Designing an antibody Fv against CyaY

A tryptophan, with its broad indole ring, lies on one strand of the site considered here, a surface of strands, loops and helix on the iron-sulfur cluster assembly protein CyaY from Haemophilus influenzae.

Target sequence: MNIAEFHQNIEQVWQKIEEELENQGADVDCETQGSVFTITFDNRTQIVINKQEPLLELWIASKLGGFHFAFKNGDWVSNDGQRFWDCFVEACAAHGENVQF

Starting design: VH: EVQLVQSGAEVKKPGASVKVSCKASGYTFTDNFLHWVRQAPGQGLEWIGGIYPDTDYTKYRQKFQGRVTMTADTSTSTVYMELSSLRSEDTAVYYCARLATEYIGYIIRLRLDVWGQGTLVTVSS VL: DVQVTQSPSSLSASVGDRVTITCRSSQSLQMFDGINRLSWYLHKPGKAPQLLIYEASSRASGVPDRFSGSGSGTDFTLTISSLQPEDFATYYCMQNLRMPYTFGQGTKVEIK

Modelled complex:
């Protein structure tokens, strides 16, 4: 995966997050600053997602901790075989929003 | 002053359950995870799981999944850990600990800073 | 899961000695903020664990200057520059990058 493809795949992640959180009625505020995408929940806690261009990785930090994902076979997957979307759904639940992705 | 005060020692038979309490004071109870860590005789520290009282989210170490339940009572600022189907190897001191959380911009800083005094659970026939 | 391994398992030392304990993680503990999610604890029988160092190198409140932490990524060190009588205890590293949190097996520091 080259750098242009990496950014295209990341844009799909941002778009899916914003669209689905809105469609599912989640009480959140989303903000992008450079390579950092921040989701602020009603209880003022945050999920922070960062694109790591030198590594071609997607990183997430939340109350559940930090996770790193690489793009493999159409999916963002951690070294431990965890899917990004499963991790994201679990983090949202911990922050107070029950969502599906 | 942040304090975590745990319930007293317990003696149980194999197959029974135990429920340990951890009462928090000196901070907003719902702001932080509380985690449970144990130490069996002659062994190191072992993380059991944690609960976030604001959302009742729980996470357990896989080996305890199905045997452990953590609950929070916000009216008393108390977390409970219940361990069922007790075995002799569950004999340990059980600690609760607060996960201090600090937000600095997008940085999330976490540390287990305050610990309860420990609760000895003895499982013997 | 992230695993951490300590070395040595035990050591004997005298008051005034410099003590070094190492911790190695199976994965990098650093996030995009540059912070390493590695803590060091002191534990004595009959007492709760005491936080000494967090984020690899930050001393917790009230911890004496003789305790220092260093390292980054996967390799970390706790140093006690001049061992005191109260420092004879078991020391644990712990990763809190993500759950399940994991502890090293411990290093018992004993009086010679």
């Amino acid at each position: 995966m080259n750098i242009a493809e990496f950014h295209q795949n990341i844009e799909q992640v941002w778009q899916k997050i914003e669209e689905e959180l809105e469609n599912q009625g989640a009480d959140v505020d989303c903000e992008t600053q450079g390579s950092v995408f921040t989701i602020t929940f009603d209880n003022r806690t945050q999920i922070v997602i960062n694109k790591q261009e030198p590594l071609l990785e997607l990183w997430i930090a939340s109350k559940l901790g930090g996770f790193h994902f690489a793009f493999k076979n159409g999916d963002w997957v951690s070294n431990d075989g965890q899917r990004f979307w499963d991790c994201f759904v679990e983090a949202c639940a911990a922050h107070g929003e029950n969502v599906q992705f | 002053e942040v304090q975590l005060v745990q319930s007293g020692a317990e003696v149980k038979k194999p197959g029974a359950s135990v429920k340990v309490s951890c009462k928090a004071s000196g901070y907003t109870f719902t702001d932080n995870f509380l985690h449970w860590v144990r130490q069996a005789p002659g062994q190191g520290l072992e993380w059991i799981g944690g609960i976030y009282p604001d959302t009742d989210y729980t996470k357990y170490r896989q080996k305890f999944q199905g045997r452990v339940t953590m609950t929070a009572d916000t009216s008393t600022s108390t977390v409970y850990m219940e361990l069922s189907s007790l075995r002799s190897e569950d004999t340990a001191v059980y600690y609760c600990a607060r996960l201090a959380t600090e937000y600095i911009g997008y940085i999330i800083r976490l540390r287990l800073d305050v610990w309860g005094q420990g609760t000895l659970v003895t499982v013997s026939s | 899961d992230v695993q951490v391994t300590q070395s040595p398992s035990s050591l004997s030392a005298s008051v005034g000695d410099r003590v070094t304990i190492t911790c190695r993680s199976s994965q990098s503990l650093q996030m995009f903020d540059g912070i390493n999610r590695l803590s060091w604890y002191l534990h004595k029988p009959g007492k709760a664990p005491q936080l000494l160092i967090y984020e690899a190198s930050s001393r917790a409140s009230g911890v004496p200057d003789r305790f220092s932490g260093s390292g980054s990524g996967t390799d970390f060190t706790l140093t006690i520059s001049s061992l005191q009588p109260e420092d004879f205890a078991t020391y644990y590293c712990m990763q809190n990058l993500r759950m399940p949190y994991t502890f090293g097996q411990g290093t018992k520091v004993e009086i010679k």

Every structure and binding verdict below is computed, and none comes from experiment. Numbering runs sequentially along each chain, without an antibody scheme. Binder residues are marked VH or VL, and unmarked residues belong to CyaY. Each mutant is built on and compared with the incumbent, the best design so far.

1. Q: What follows from VH Y to T at position 103, VH R to Y at position 111 and VL Q to E at position 30?
A: The mutant underperforms in silico and is set aside. In CDR-H3, VH Y103 rests against T45, whereas threonine hydrogen-bonds to the Q46 backbone and meets S62. The other two positions make little or no contact. The Fv shifts and loses the hydrogen bond from VH D54 to N43, which may outweigh the gains.

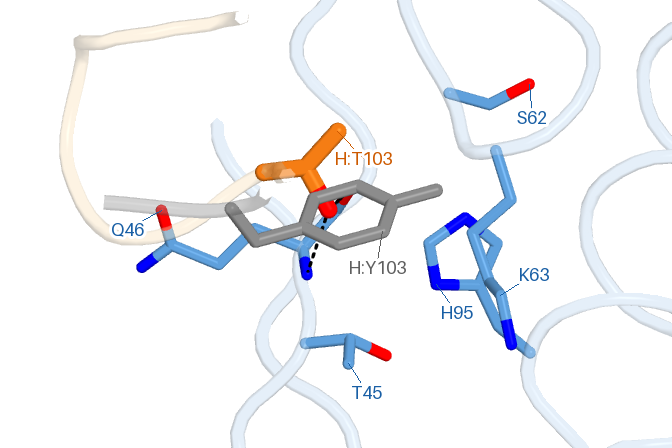
VH Y to T at position 103 near T45, Q46 and S62, with the old side chain gray, the new one orange and target residues blue. These views use one predicted model apiece and draw its polar contacts as dashes; the text counts only contacts that most of the models share.

2. Q: How about VH Y to P at position 106 with VL F to Y at position 32?
A: Predicted binding is greatly reduced, so the starting design stays. Proline gives up the tyrosine's packing against V36 and V48. In CDR-L1, VL F32 covers V48, N50, W59 and A61, but in the shifted complex its replacement leaves W59 and A61 for V36.

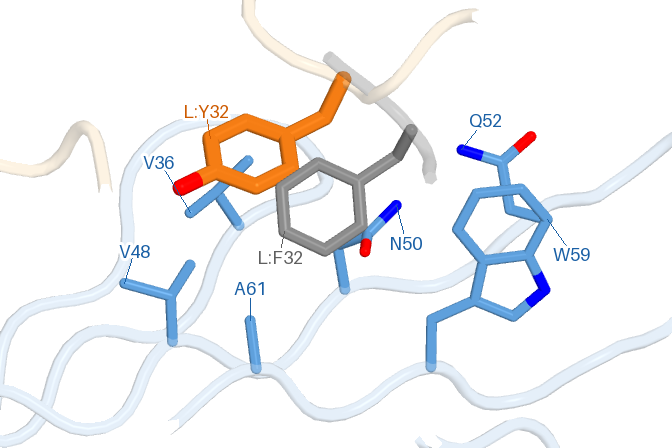
VL F to Y at position 32 among V36, V48, N50, W59 and A61.

3. Q: Suppose we combine VH Y to F at position 57, VH G to L at position 105 and VL R to L at position 98?
A: Predicted binding is about unchanged, and nothing is kept. Hydrogen bonds from VH Y57 to E90 and from VL R98 to the G66 backbone disappear. Both replacements pack more broadly, including against F67, which may compensate. VH L105 finds no lasting partner.

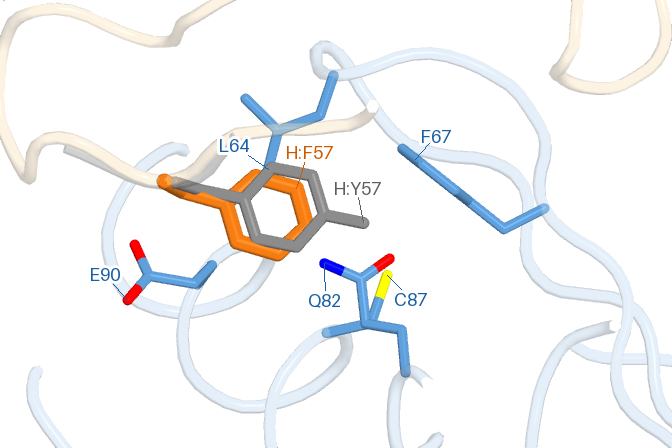
VH Y to F at position 57 beside L64, F67 and E90.

4. Q: What do VH T to Y at position 55, K to N at position 59 and I to V at position 108 do?
A: This is expected to be a much weaker binder and is discarded. In the incumbent, VH T55 hydrogen-bonds to the A94 backbone, VH K59 forms a salt bridge with E90, and VH I108 lies against A61 and S62. The mutant cannot be placed reliably, so its contacts offer no explanation.

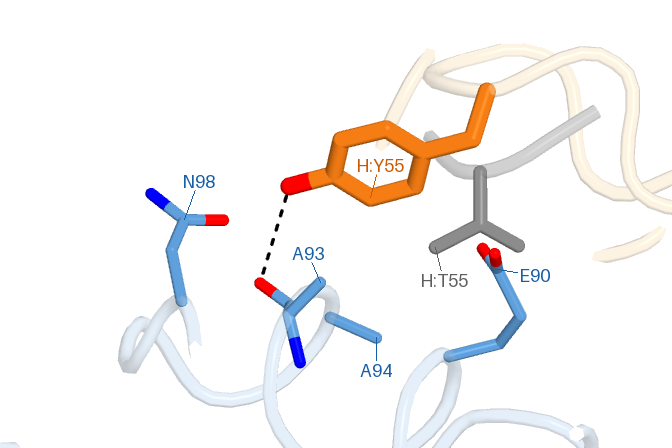
VH T to Y at position 55 near E90, A93 and A94.

5. Q: What about VH Y to D at position 52 with VL R to Q at position 98?
A: The mutant is predicted to bind more tightly and becomes the incumbent. In CDR-H2, VH Y52 simply leans on K63, while aspartate pairs with its positive charge. VL Q98 preserves the arginine's contacts with the G66 backbone and F67. The new salt bridge is a plausible cause, though the substitutions arrive together.

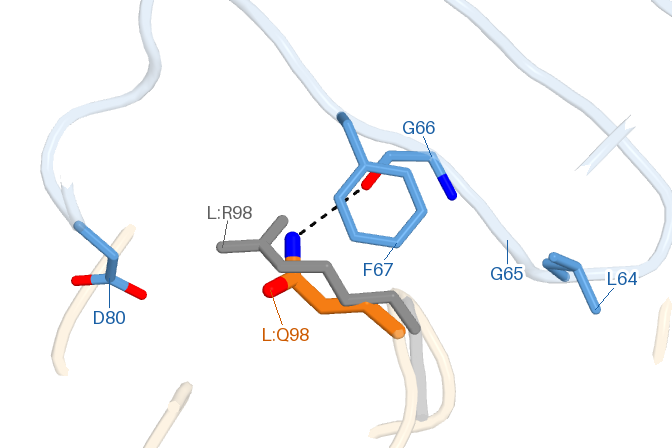
VL R to Q at position 98 beside G66 and F67.

6. Q: How do VH F to M at position 33 and R to H at position 109 fare?
A: The predicted effect is slightly positive, and both carry forward. In CDR-H1, the phenyl ring contacts K63 and L64, while the flexible methionine only grazes K63. VH position 109 has no stable contact either way. VH T55 gains H95, but the contacts do not clearly explain the improvement.

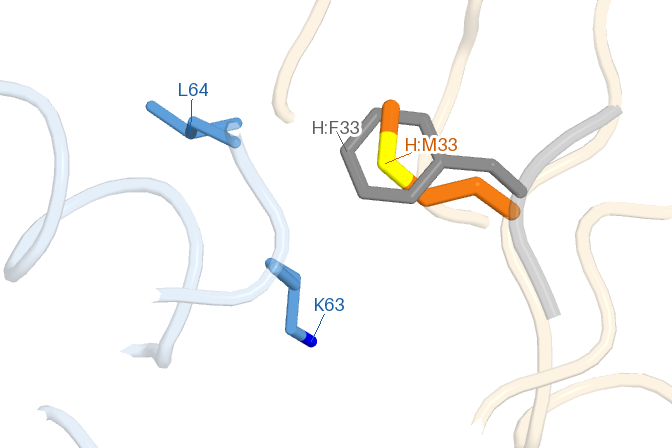
VH F to M at position 33 next to K63 and L64.

7. Q: What comes of VH G to F at position 105, VL M to V at position 31 and VL M to N at position 99?
A: Predicted binding stays about level, and the incumbent remains. VH F105 and VL V31 make backbone hydrogen bonds to Q46 and Q52, respectively. These may offset the methionines' lost packing against A61, G66 and L64 as the Fv moves.

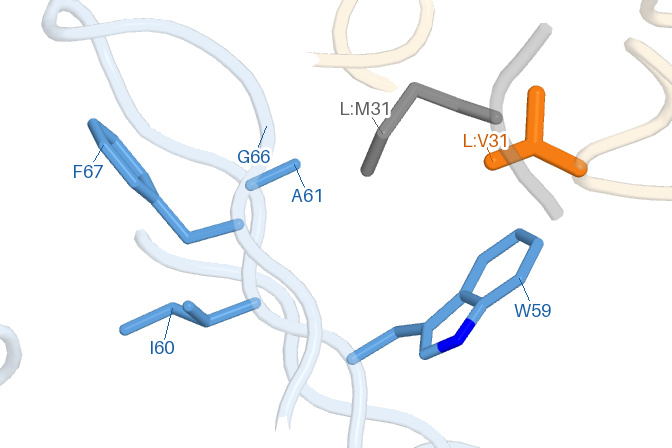
VL M to V at position 31 near W59, A61 and G66.

8. Q: And VH F to L at position 29, L to M at position 34 and A to L at position 100?
A: The mutant slightly outperforms the incumbent in silico and replaces it. None of these positions steadily touches CyaY, before or after. They might adjust how the loops are supported, but the contacts cannot tell us.

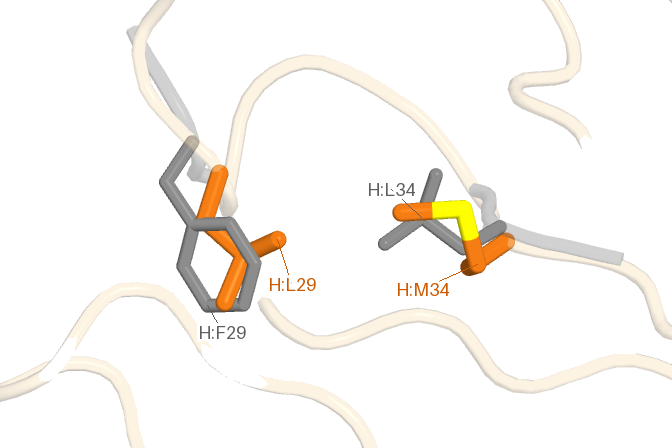
VH F to L at position 29 and L to M at position 34, with no target residue close enough to draw.

9. Q: What happens with VH Y to N at position 103, G to Y at position 105 and L to D at position 110?
A: Predicted binding is reduced, so all three are dropped. VH Y103 now spans T45, Q46 and H95 in the incumbent, and VH L110 lies along K63. None of the replacements holds a contact. Notice that putting aspartate where a residue touches lysine does not guarantee a salt bridge.

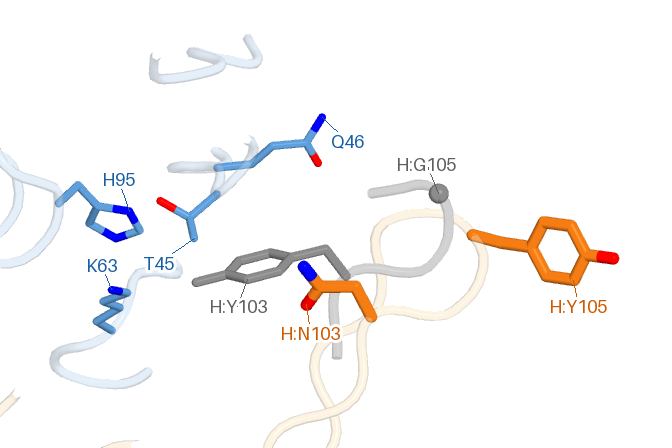
VH Y to N at position 103 and G to Y at position 105 near T45, Q46 and H95.

10. Q: What if VH D to G at position 56 joins VH Y to P at position 106 and VL F to Y at position 32?
A: The predicted effect is roughly neutral, and the incumbent stands. VL Y32 again leaves W59 and A61, while VH position 56 has no steady partner. Why so different from mutant 2? VH Y106 now only brushes V36 and V48, so replacing it may cost less, although the glycine or other background differences could also matter.

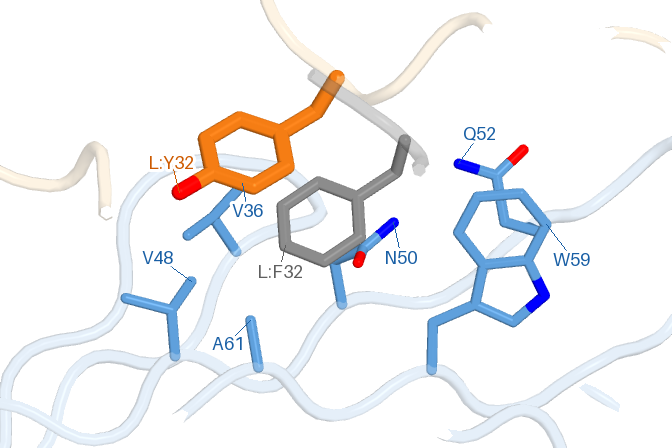
VL F to Y at position 32 with V36, V48, N50, W59 and A61.

11. Q: Where do VH L to W at position 99 and Y to Q at position 103 lead?
A: The mutant is predicted to bind far more weakly and is rejected. Tryptophan merely skims K63, L64 and G65, where leucine skims K63. Glutamine hydrogen-bonds to the Q46 backbone but loses H95. The Fv moves, perhaps to accommodate the indole, and the salt bridge from VH D52 to K63 breaks.

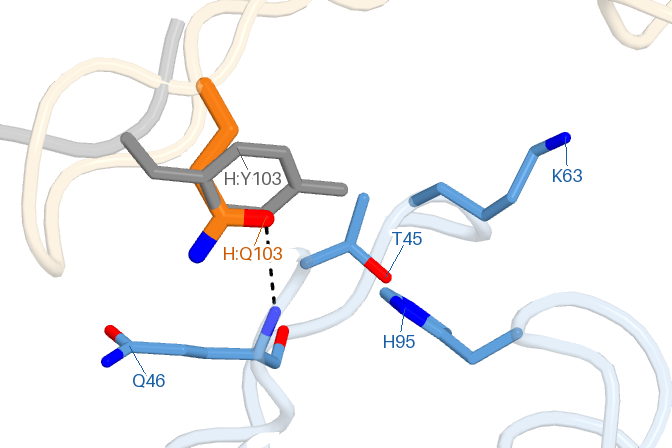
VH Y to Q at position 103 beside T45, Q46 and H95.

12. Q: What would you expect from VH G to N at position 105, VL M to G at position 31 and VL F to R at position 32?
A: The predicted effect is negative, and the incumbent stays. VL R32 keeps the ring's neighbours and adds hydrogen bonds to N50 and Q52. Glycine, however, has no side chain to replace the methionine against W59, A61 and G66, and VH N105 engages nothing. Lost packing may count for more than the added bonds.

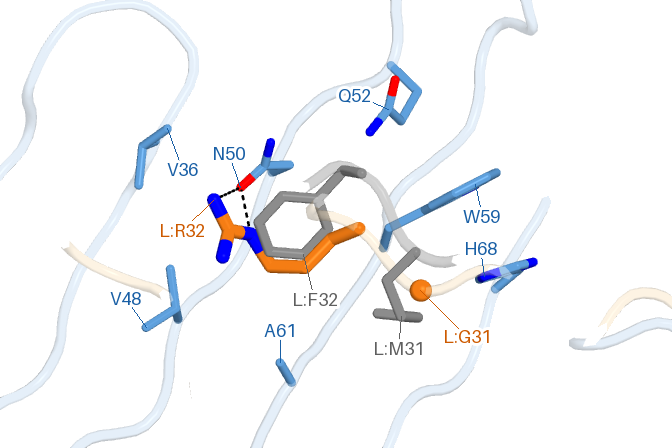
VL F to R at position 32 and M to G at position 31 near N50, Q52, W59 and A61.

13. Q: How about VL M to T at position 31 with F to Y at position 32?
A: This pair underperforms by a wide margin in silico and is not kept. The short threonine scarcely reaches W59, and tyrosine again trades W59 and A61 for V36. VL Q98 also loses its bond to G66. Loosening both contacts with the tryptophan at once probably contributes.

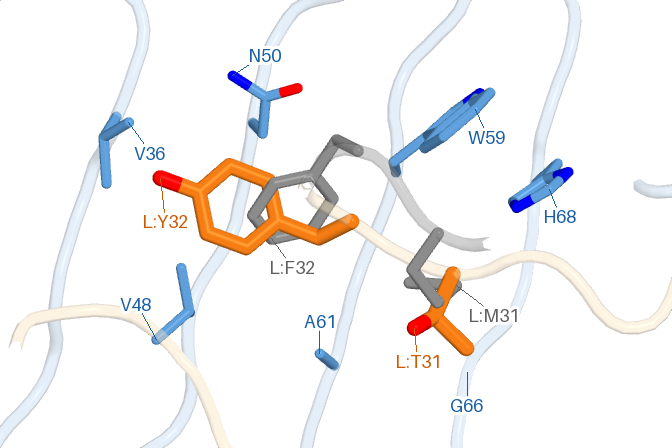
VL F to Y at position 32 and M to T at position 31 around V48, W59, A61 and G66.

14. Q: What follows from VH N to D at position 32, VL S to T at position 58 and VL Q to Y at position 98?
A: Predicted binding is essentially unchanged, so none is adopted. The first two make no lasting contact. VL Y98 stays against F67 without the hydrogen bond to G66, suggesting that this bond is dispensable.

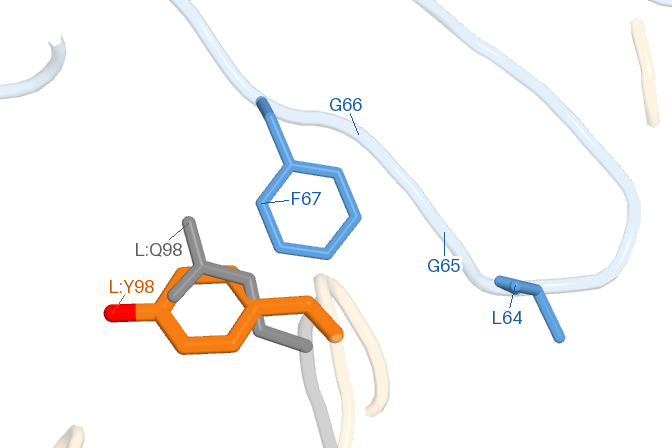
VL Q to Y at position 98 next to G66 and F67.

15. Q: Suppose VL takes F to Q at position 32, Q to W at position 98 and M to I at position 99?
A: A much weaker binder is expected, and the incumbent holds. VL Q32 leaves V48, W59 and A61 for the polar S35 and K51. In CDR-L3, VL W98 moves onto W59 and its neighbours, and VL I99 exchanges L64 for F67. The rearrangement extends to VH D52, which loses its salt bridge with K63.

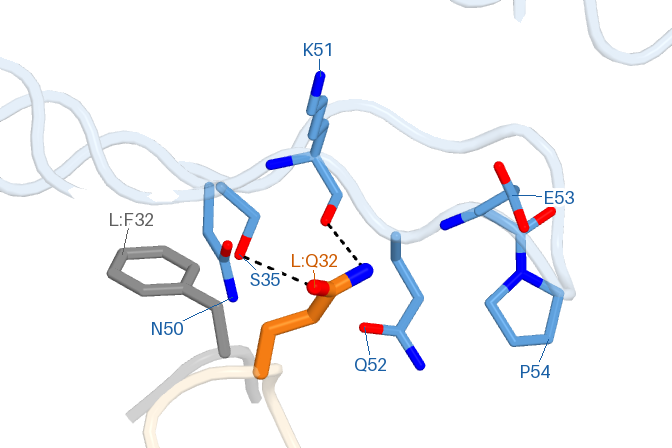
VL F to Q at position 32 near S35, N50 and K51.

16. Q: What of VH M to Q at position 33, VH T to L at position 55 and VL M to W at position 99?
A: Predicted binding is sharply reduced, and the mutant is dropped. VH Q33 and VL W99 gain hydrogen bonds to the K63 and L64 backbones, respectively. Leucine keeps the threonine's packing but has no hydroxyl to offer the A94 backbone. That loss may matter, as may the release of N43 by VH D54 and of T45 and Q46 by VH Y103.

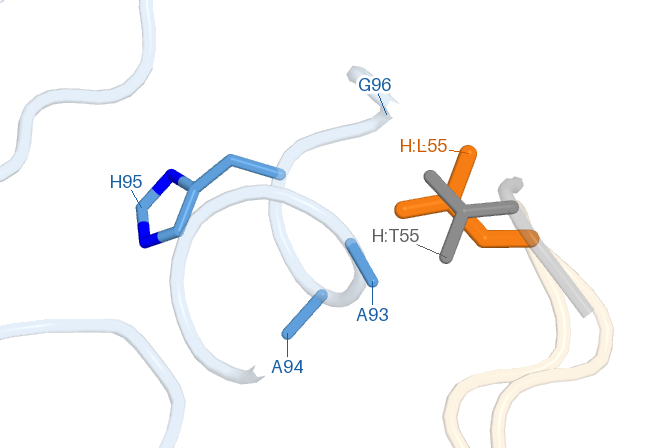
VH T to L at position 55 beside A94, H95 and G96.

17. Q: What happens with VH L to F at position 29 and VL Q to R at position 98, both restoring starting residues?
A: The mutant roughly ties in silico, leaving the incumbent in place. VH position 29 still lacks a steady contact, and arginine meets G66 and F67 as glutamine does. This hints that the gains in mutants 5 and 8 owe more to their other substitutions.

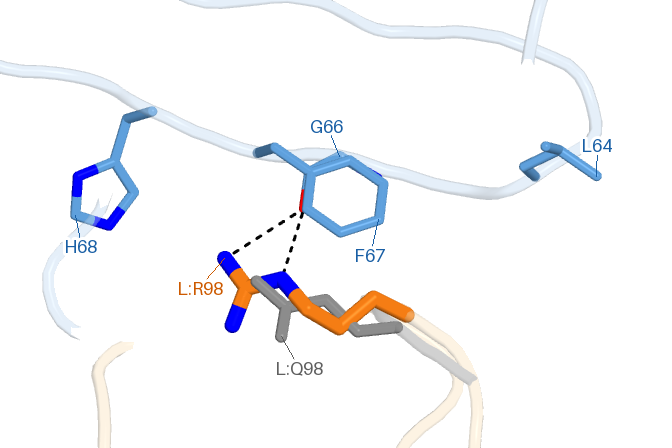
VL Q to R at position 98 near G66, F67 and H68.

The best design overall is mutant 8, which has a confidently modelled interface and is predicted to bind far more tightly than the start. It carries the new residues VH L29, VH M33, VH M34, VH D52, VH L100, VH H109 and VL Q98.

Final design: VH: EVQLVQSGAEVKKPGASVKVSCKASGYTLTDNMMHWVRQAPGQGLEWIGGIDPDTDYTKYRQKFQGRVTMTADTSTSTVYMELSSLRSEDTAVYYCARLLTEYIGYIIHLRLDVWGQGTLVTVSS VL: DVQVTQSPSSLSASVGDRVTITCRSSQSLQMFDGINRLSWYLHKPGKAPQLLIYEASSRASGVPDRFSGSGSGTDFTLTISSLQPEDFATYYCMQNLQMPYTFGQGTKVEIK

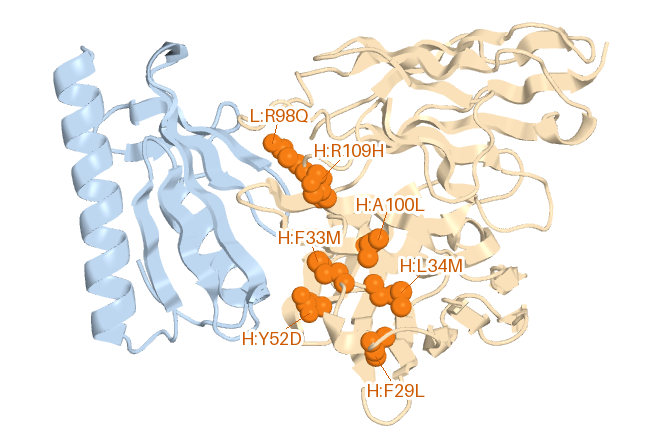
The whole final complex, with CyaY pale blue, the binder pale orange and side chains that differ from the start as orange spheres.

What, then, does CyaY want from a binder? The predictions favor complementary charges, with an acid at VH position 52 facing K63 and a base at VH position 59 facing E90. Nearby, they favor keeping the small hydroxyl-bearing VH T55 against the A94 backbone and the aromatic VH Y103 across T45, Q46 and H95. Every mutant replacing either underperforms in silico, although always alongside other substitutions.

Around W59 and A61, the predictions favor substantial hydrophobic side chains, as in VL M31 and VL F32. VL position 98 is more permissive, accepting glutamine, arginine, leucine or tyrosine against F67. The changes to avoid, on these predictions, are those that loosen both CDR-L1 contacts with W59 or shift the Fv enough to break the K63 salt bridge. Extra hydrogen bonds bring no predicted gain here when established packing is lost with them.